Engineer: The target is a DUF995 domain-containing protein from Mesorhizobium: MAVFLLASTAPSHAESYSNLQGKGYETGKLSRGASGSLGWFVSNGEKKYFCRMRVGVAYVGNTGMVAFTSSGRQIPADRKVYENYTGGPDPSIPQLSDLKAGKPNARDVGSCGPAK

The starting design is an antibody Fv, with its heavy chain (HC) and light chain (LC) each numbered sequentially: VH: EVQLVESGGGLVQPGGSLRLSCAASGFSFTFSTINWVRQAPGKGLEWVGEIFVMGPTSTTHYAESVKGRFTISRDDSKNSLYLQMNSLKTEDTAVYYCARQRMKGFGPPPGDTNEDPWGQGTTVTVSS VL: DIVMTQTPLSLSVTPGQPASISCKSSQSLVSSDGKNSLNWVLQKPGQSPQRLIYEGSNRDSGVPDRFSGSGSGTDFTLKISRVEAEDVGVYYCMQTLEYLTFGQGTKLEIK

Computed backbone of the complex, before any changes:
Amino acid sequence: MAVFLLASTAPSHAESYSNLQGKGYETGKLSRGASGSLGWFVSNGEKKYFCRMRVGVAYVGNTGMVAFTSSGRQIPADRKVYENYTGGPDPSIPQLSDLKAGKPNARDVGSCGPAK
Amino acid sequence: EVQLVESGGGLVQPGGSLRLSCAASGFSFTFSTINWVRQAPGKGLEWVGEIFVMGPTSTTHYAESVKGRFTISRDDSKNSLYLQMNSLKTEDTAVYYCARQRMKGFGPPPGDTNEDPWGQGTTVTVSS
Amino acid sequence: DIVMTQTPLSLSVTPGQPASISCKSSQSLVSSDGKNSLNWVLQKPGQSPQRLIYEGSNRDSGVPDRFSGSGSGTDFTLKISRVEAEDVGVYYCMQTLEYLTFGQGTKLEIK
């Protein structure tokens, strides 16, 4: 239960990604915000937010996998070894191509704050 | 219990070589970042290098002051890491620690703990 | 390179009084998952370093609640509400975003 999101006292006008999508905001390609965090600019043409990525590992096609470092660098991972360790395939793990294309699932997205 | 134990320190002449060991117990290096950190006498902590392990693959990175001279390697059969130090200089004199940095911000492998242990340290003295 | 600047470098405190240590980074320490990549580490005399605070504000198991961490992004503070004799040592802030970089250390002594 993530009852207590210490997204570190996010600004009082933080938004959820699901809420922004529901209002017709469009998600851009994976990029870095002003702070250097990986995420997506999400905008409707008038207002713009930056939504942080909340992903530690991603699948690459049918057989590959990468891990993200704290700074967002990609490190190749052995998918078979990972799945043996974790107990099998995990459908909650996103595809890297979807993240890059600005098509994350809501669970892959953290806090959203105003951006220029 | 999650533990790291360093060994292999000693006295060596400038230009010499020494290999330090970092033995882990209570966890596997398979999904870990392990750092070597050193502390010269009377000084603060200085990062030396890391090994980022994802199953059979791993990557290493080094501080500029040791790049080309130090190499981190792994021995999965002993659940251990090594720091091979070549072309040692007097400024390499320090206590050397290995320390786990948990993979925060990644999807967790099972058994990931919120412990970031430091070993007790092993002393390297480079003196003529 | 991420530079960590720690102040003060030395602190002499009467037992029972509060202490405060500041740590500033040359760039934001917010990781890809939105958390602060900043730990506080204590090295007691003759001992190896040990983590006290992780992700800016979370106490490790067994760390007394008189220790608290705060801040985000580039500015972080460690506070000890009532300093005790066992708190002597050198306190380091440590960024964990890109490799590791340490502040210079703050030596805490009892007056």

How does it sit on the target?

Analyst: The predictions don't settle on a placement, so its contacts can't be named. All structures and binding outcomes here are computed, with no affinity measurements behind them.

Engineer: What does HC Gly55Ala do in CDR-H2?

Analyst: Predicted affinity is about unchanged. The added methyl group leaves the placement unresolved, and the start remains the running best.

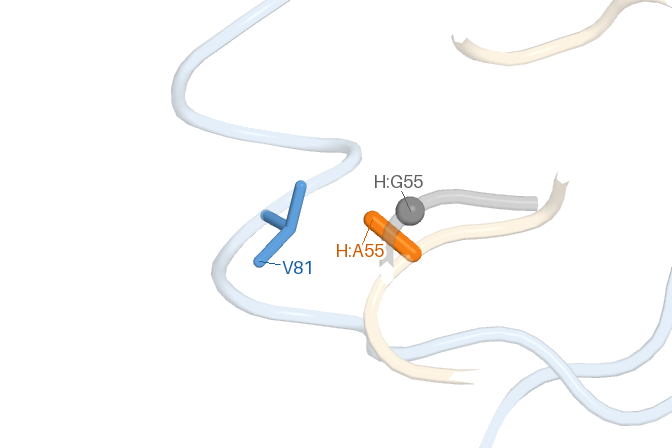
HC Gly55Ala near target Val81, with the old residue in gray, the new in orange and the target in blue. In every panel, a dashed line is a polar contact in that particular model; the discussion ignores those that don't recur across predictions.

Engineer: And HC Phe106Tyr, in CDR-H3?

Analyst: It ranks about level with the start. A hydroxyl on the ring brings no reliable pose, so the edit isn't kept.

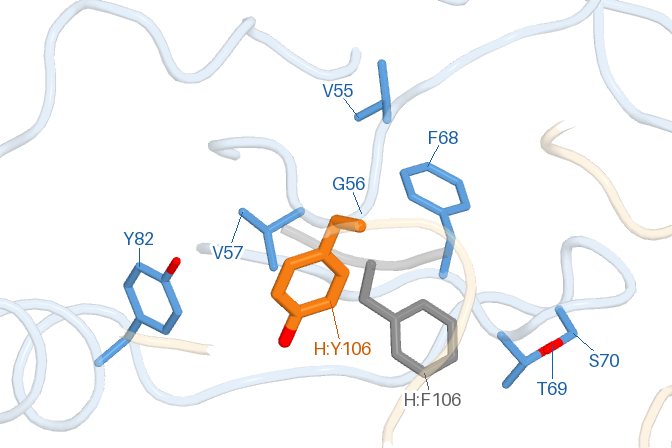
HC Phe106Tyr with target Val57, Phe68 and Tyr82.

Engineer: What about LC Glu98Ala with LC Tyr99Trp, in CDR-L3?

Analyst: Computed binding goes down. The pair removes a charge and enlarges a ring, but without trustworthy contacts, neither can be singled out.

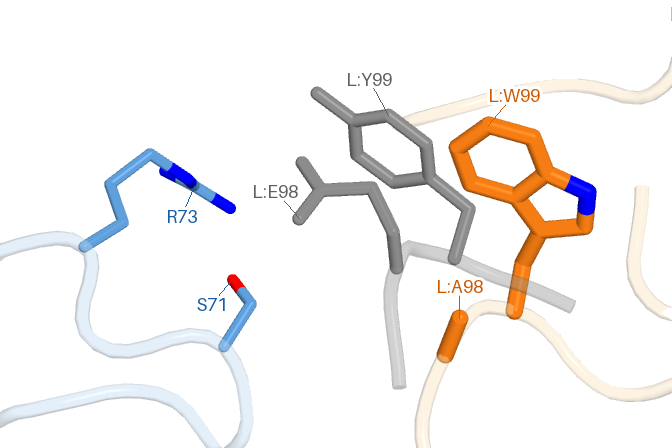
LC Glu98Ala and Tyr99Trp with target Ser71 and Arg73.

Engineer: How does HC Pro110Arg fare in CDR-H3?

Analyst: Predicted affinity holds about steady. Trading a rigid residue for a flexible, positive one leaves the pose uncertain, and proline stays.

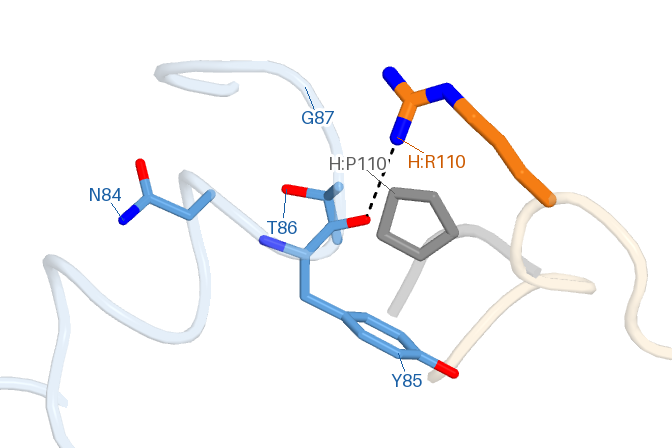
HC Pro110Arg near target Asn84 and Tyr85, with the old binder laid onto the new pose.

Engineer: Suppose HC Thr57Tyr in CDR-H2 comes with HC Gly107Tyr in CDR-H3.

Analyst: The ranking hardly moves. The extra aromatic rings give no dependable placement and aren't carried forward.

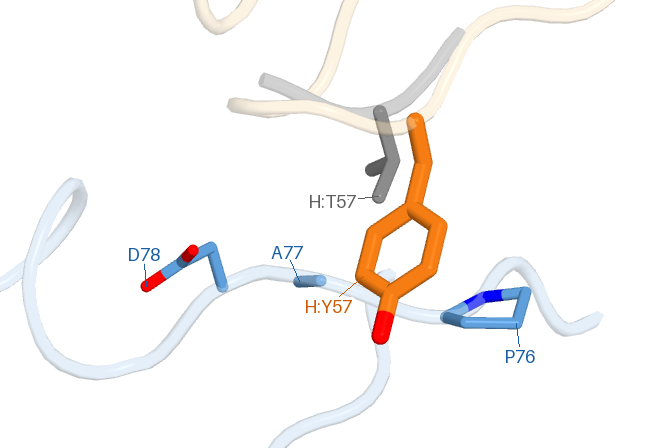
HC Thr57Tyr with target Pro76, Ala77 and Asp78.

Engineer: And HC Pro110Gly with LC Glu98Thr?

Analyst: That pair is predicted to weaken binding. LC Glu98 is again replaced in a lower-ranking variant, which is suggestive, but there is no firm pose to explain it.

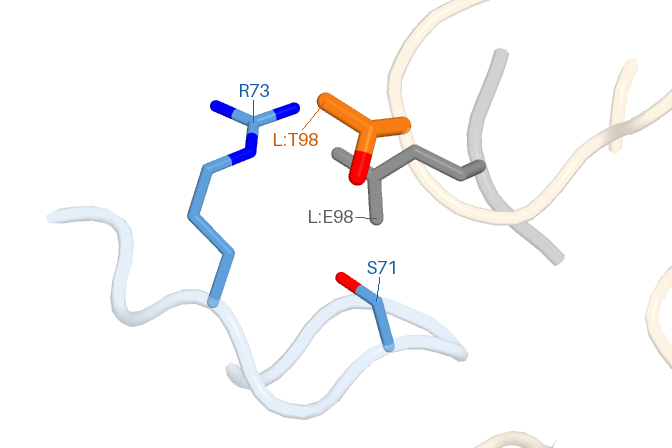
LC Glu98Thr with target Ser71 and Arg73.

Engineer: What of HC Phe31Trp in CDR-H1, HC Pro109Phe in CDR-H3 and LC Asp33Val in CDR-L1?

Analyst: Together they rank lower, so the start is still the running best. With the placement unresolved, the cause is unclear.

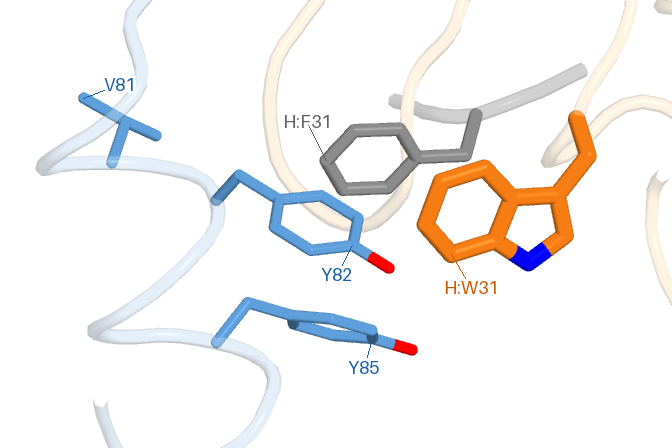
HC Phe31Trp with target Val81, Tyr82 and Tyr85.

Engineer: What happens with HC Met54Ser, in CDR-H2?

Analyst: The methionine has no assignable contacts. Predicted affinity rises, and this becomes the running best. There is now a credible pose, with HC Ser54 resting against target Ala77 and hydrogen bonding to the backbone of target Asp78. A small polar side chain probably fits beside this loop, where methionine may be too long.

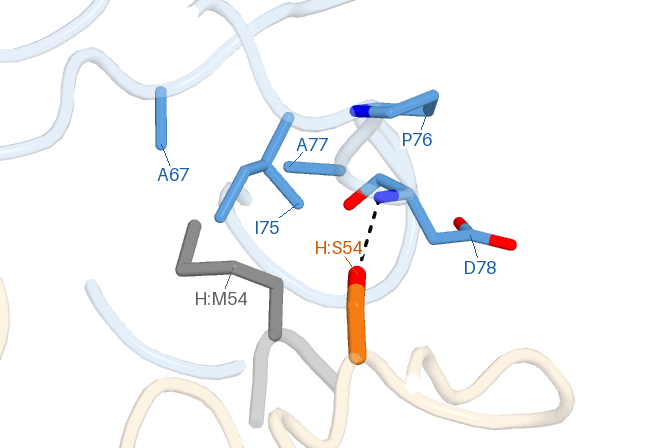
HC Met54Ser with target Pro76, Ala77 and Asp78.

Engineer: On that background, what about HC Phe31Lys with HC Pro109Phe?

Analyst: HC Phe31 lies against the target's helical Val81, Tyr82 and Tyr85, while HC Pro109 grazes that Tyr85. Predicted affinity falls sharply, and the pose becomes uncertain again. Lysine probably suits that hydrophobic patch poorly, though HC Pro109Phe, also present in an earlier decline, could share the blame.

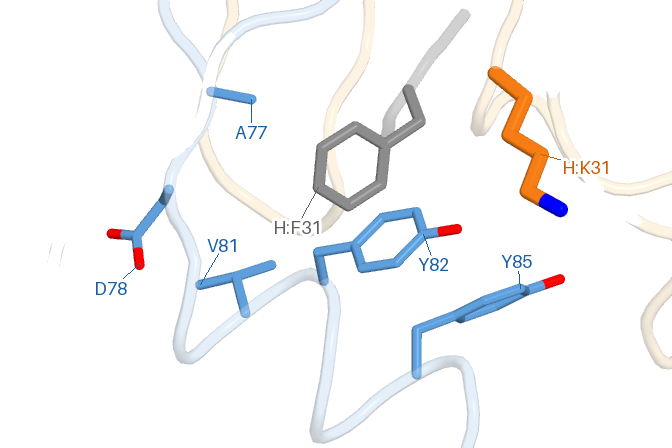
HC Phe31Lys with target Val81, Tyr82 and Tyr85.

Engineer: And LC Val30Ala, in CDR-L1?

Analyst: The valine only brushes target Ser37. Computed binding stays about level, so the edit isn't kept. Alanine makes the same light contact, although HC Ser54 loses its packing against target Ala77. The valine side chain seems to contribute little.

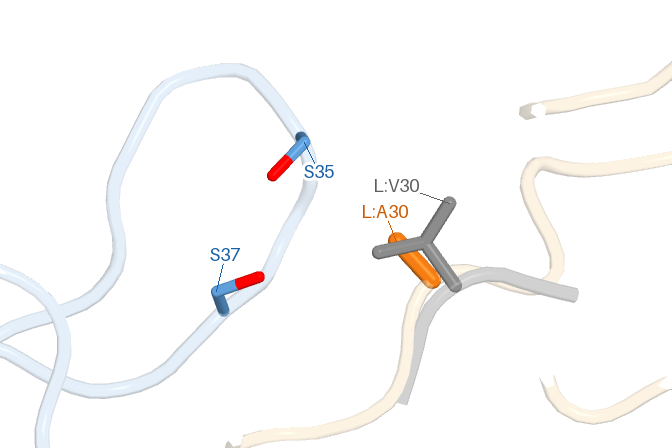
LC Val30Ala with target Ser35 and Ser37.

Engineer: How about LC Ser32Asp with LC Glu98Arg?

Analyst: LC Ser32 touches target Leu38 and shares a backbone hydrogen bond with target Ser70. LC Glu98 hydrogen bonds to target Ser71 and forms a salt bridge with target Arg73. The variant ranks far lower and has no reliable placement. The new arginine may repel target Arg73, and aspartate may be costly to bury beside target Leu38, but this round can't separate the two.

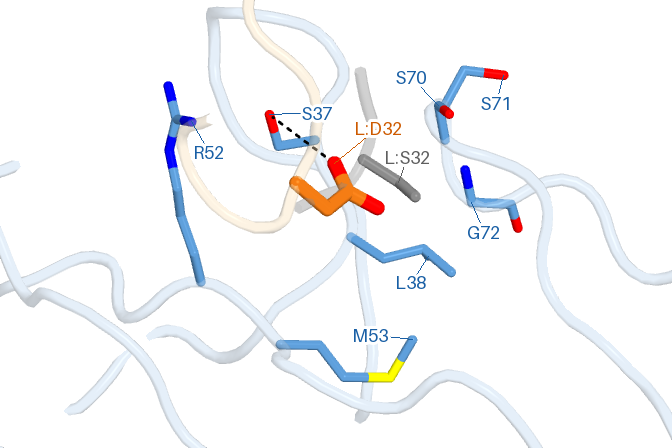
LC Ser32Asp with target Leu38, Met53 and Ser70.

Engineer: What does LC Ser32Gly do alone?

Analyst: Starting from those same serine contacts, predicted affinity barely changes, and serine stays. Glycine loses the contact with target Leu38 but keeps the backbone bond to target Ser70, suggesting the serine side chain adds little.

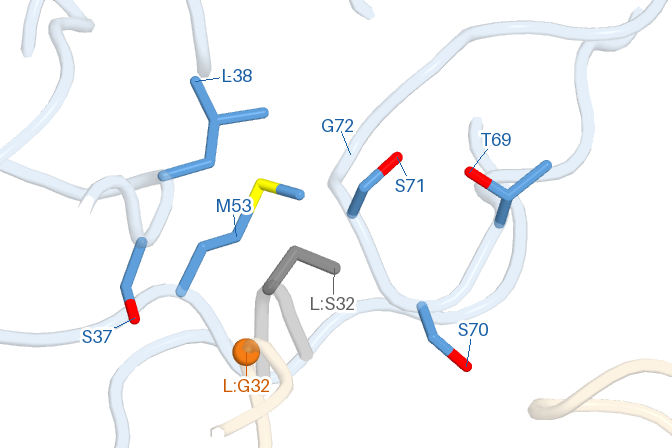
LC Ser32Gly with target Leu38 and Ser70.

Engineer: And LC Ser32Tyr with LC Leu97Tyr?

Analyst: LC Ser32 still meets target Leu38 and Ser70, while LC Leu97, in CDR-L3, sits against target Ser70 and Ser71. Predicted affinity increases greatly, and both edits join the running best. LC Tyr32 keeps the backbone bond and spreads across target Leu38, Met53, Val55, Gly56, Phe68, Thr69 and Ser70. LC Tyr97 retains the leucine's contacts and adds a backbone-to-backbone hydrogen bond with target Ser71. The LC Tyr32 ring plausibly covers a partly hydrophobic surface beyond serine's reach, though the gain belongs to the pair.

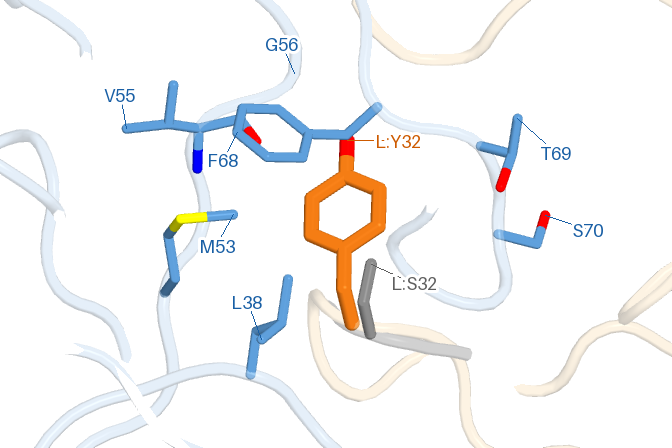
LC Ser32Tyr with target Leu38, Met53, Val55 and Phe68.

Engineer: Within CDR-H3, what about HC Met103Leu, Phe106Leu and Pro109Gly?

Analyst: HC Met103 skims target Ala67, Phe68, Thr69 and Ile75. HC Phe106 presses on target Val57, Ala67 and Tyr82, and HC Pro109 on target Tyr85. The trio ranks about the same and is set aside. HC Leu103 meets target Ala67, and HC Leu106 meets target Tyr82 and Tyr85. That Tyr85 gains hydrogen bonds with HC Arg102, Asp112 and the Gly109 backbone, while HC Thr57 reaches target Pro76. Gains and losses may simply cancel.

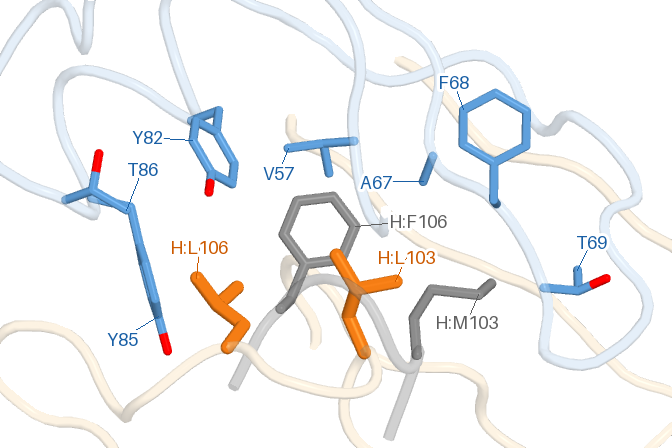
HC Phe106Leu and Met103Leu with target Val57, Ala67, Tyr82 and Tyr85.

Engineer: What follows from LC Asp33Val, Gly34Tyr and Tyr99Asp?

Analyst: LC Asp33 lightly contacts target Arg52, Met53 and Arg54, LC Gly34 grazes target Arg52, and LC Tyr99 lies against target Arg73. Computed binding goes down steeply. LC Val33 has no persistent contact, and LC Asp99 hardly reaches target Arg73. LC Tyr34 meets target Arg54 and Gly110 and hydrogen bonds to the backbone of target Ser111, while HC Phe106 picks up target Ala77. Those additions may not offset losing the LC Tyr99 ring or an acid near the target's arginines.

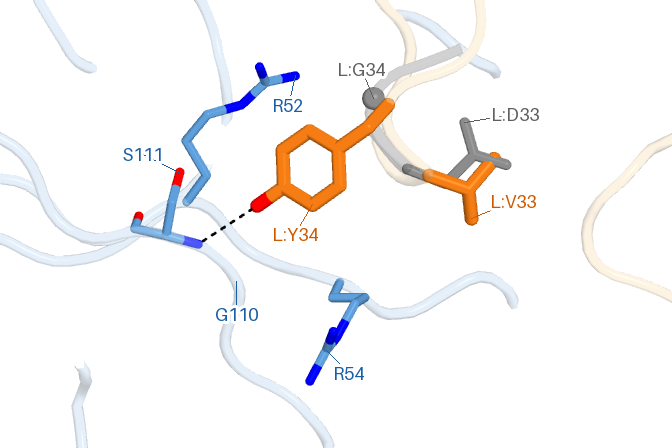
LC Gly34Tyr and Asp33Val near target Arg52, Arg54, Gly110 and Ser111, with the old binder laid onto the new pose.

Engineer: And HC Gly55Asn, Pro56Asp and Phe106Leu?

Analyst: HC Gly55 brushes target Val81, HC Pro56 brushes target Asp78 and Val81, and HC Phe106 rests on target Val57, Ala67 and Tyr82. The combination is predicted to strengthen binding and becomes the running best. HC Asn55 hydrogen bonds to target Asp78 and packs against it and Val81, while HC Asp56 makes no lasting contact. HC Leu106 keeps the ring's partners and adds target Ala77. Elsewhere, HC Met103 settles against target Ala67, and LC Glu98 loses its salt bridge. The asparagine's polar contact and a closer hydrophobic fit could both help, but neither is isolated.

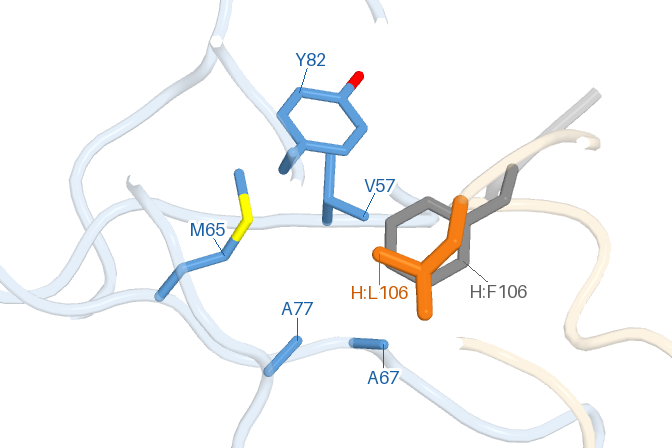
HC Phe106Leu with target Val57, Ala67, Ala77 and Tyr82.

Engineer: What does LC Tyr32Phe do?

Analyst: In the running best, the tyrosine lies on target Arg54, Val55, Gly56 and Thr69. Predicted affinity decreases, so tyrosine stays. Phenylalanine contacts target Leu38, Met53, Gly56, Phe68, Thr69 and Ser70, with a backbone bond to that serine. The LC Glu98 salt bridge returns, HC Gly105 gains a backbone bond with target Phe68, and HC Met103 trades target Ala67 for Ile75. HC Leu106 loses target Ala77, and LC Val30 loses its backbone hydrogen bond to target Arg52. The hydroxyl appears to matter, though these mixed changes don't explain why.

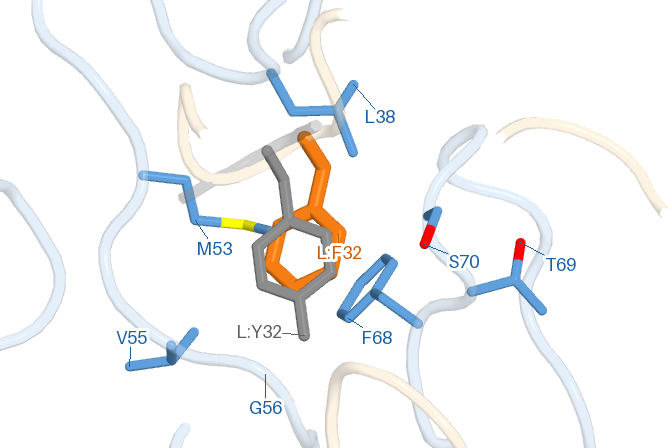
LC Tyr32Phe near target Leu38, Met53, Phe68 and Ser70, with the old binder laid onto the new pose.

Engineer: Which design ranks highest overall?

Analyst: The one carrying HC Met54Ser, Gly55Asn, Pro56Asp and Phe106Leu, with LC Ser32Tyr and Leu97Tyr. It ranks far higher than the start and has a confidently predicted interface: VH: EVQLVESGGGLVQPGGSLRLSCAASGFSFTFSTINWVRQAPGKGLEWVGEIFVSNDTSTTHYAESVKGRFTISRDDSKNSLYLQMNSLKTEDTAVYYCARQRMKGLGPPPGDTNEDPWGQGTTVTVSS VL: DIVMTQTPLSLSVTPGQPASISCKSSQSLVSYDGKNSLNWVLQKPGQSPQRLIYEGSNRDSGVPDRFSGSGSGTDFTLKISRVEAEDVGVYYCMQTYEYLTFGQGTKLEIK

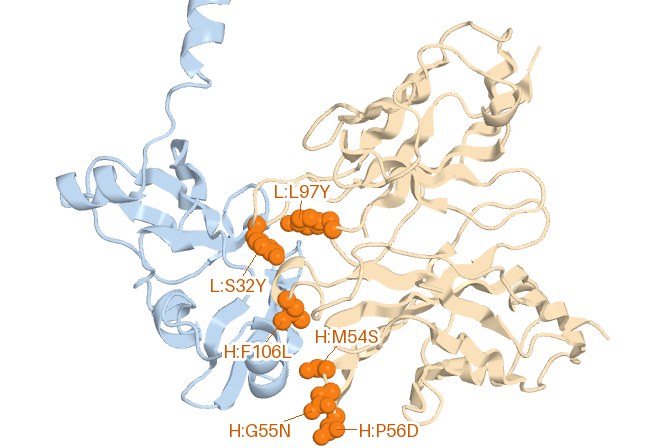
The final complex, with the target pale blue, the binder pale orange and side chains that differ from the start as orange spheres.

Engineer: So what does this target want from a binder?

Analyst: On the HC, the predictions favor hydrophobic cover: Phe31 on target Val81, Tyr82 and Tyr85, Pro109 and Pro110 on target Tyr85, Phe52 on target Ile75, and Met103 and Leu106 around target Ala67. Beside target Asp78, they favor compact hydrogen-bonding residues, HC Ser54 and Asn55, with only the serine's benefit shown alone.

On the LC, they favor tyrosine over phenylalanine at position 32, against the target's Arg54 to Gly56 loop. LC Ser31, Ser37, Tyr97 and Glu98 hold the target's Ser70 and Ser71 loop, and LC Tyr99 covers target Arg73.

They disfavor methionine at HC position 54. Every variant replacing HC Phe31 or LC Asp33, Glu98 or Tyr99 also ranks lower, so those are best retained, though each is changed only alongside other edits.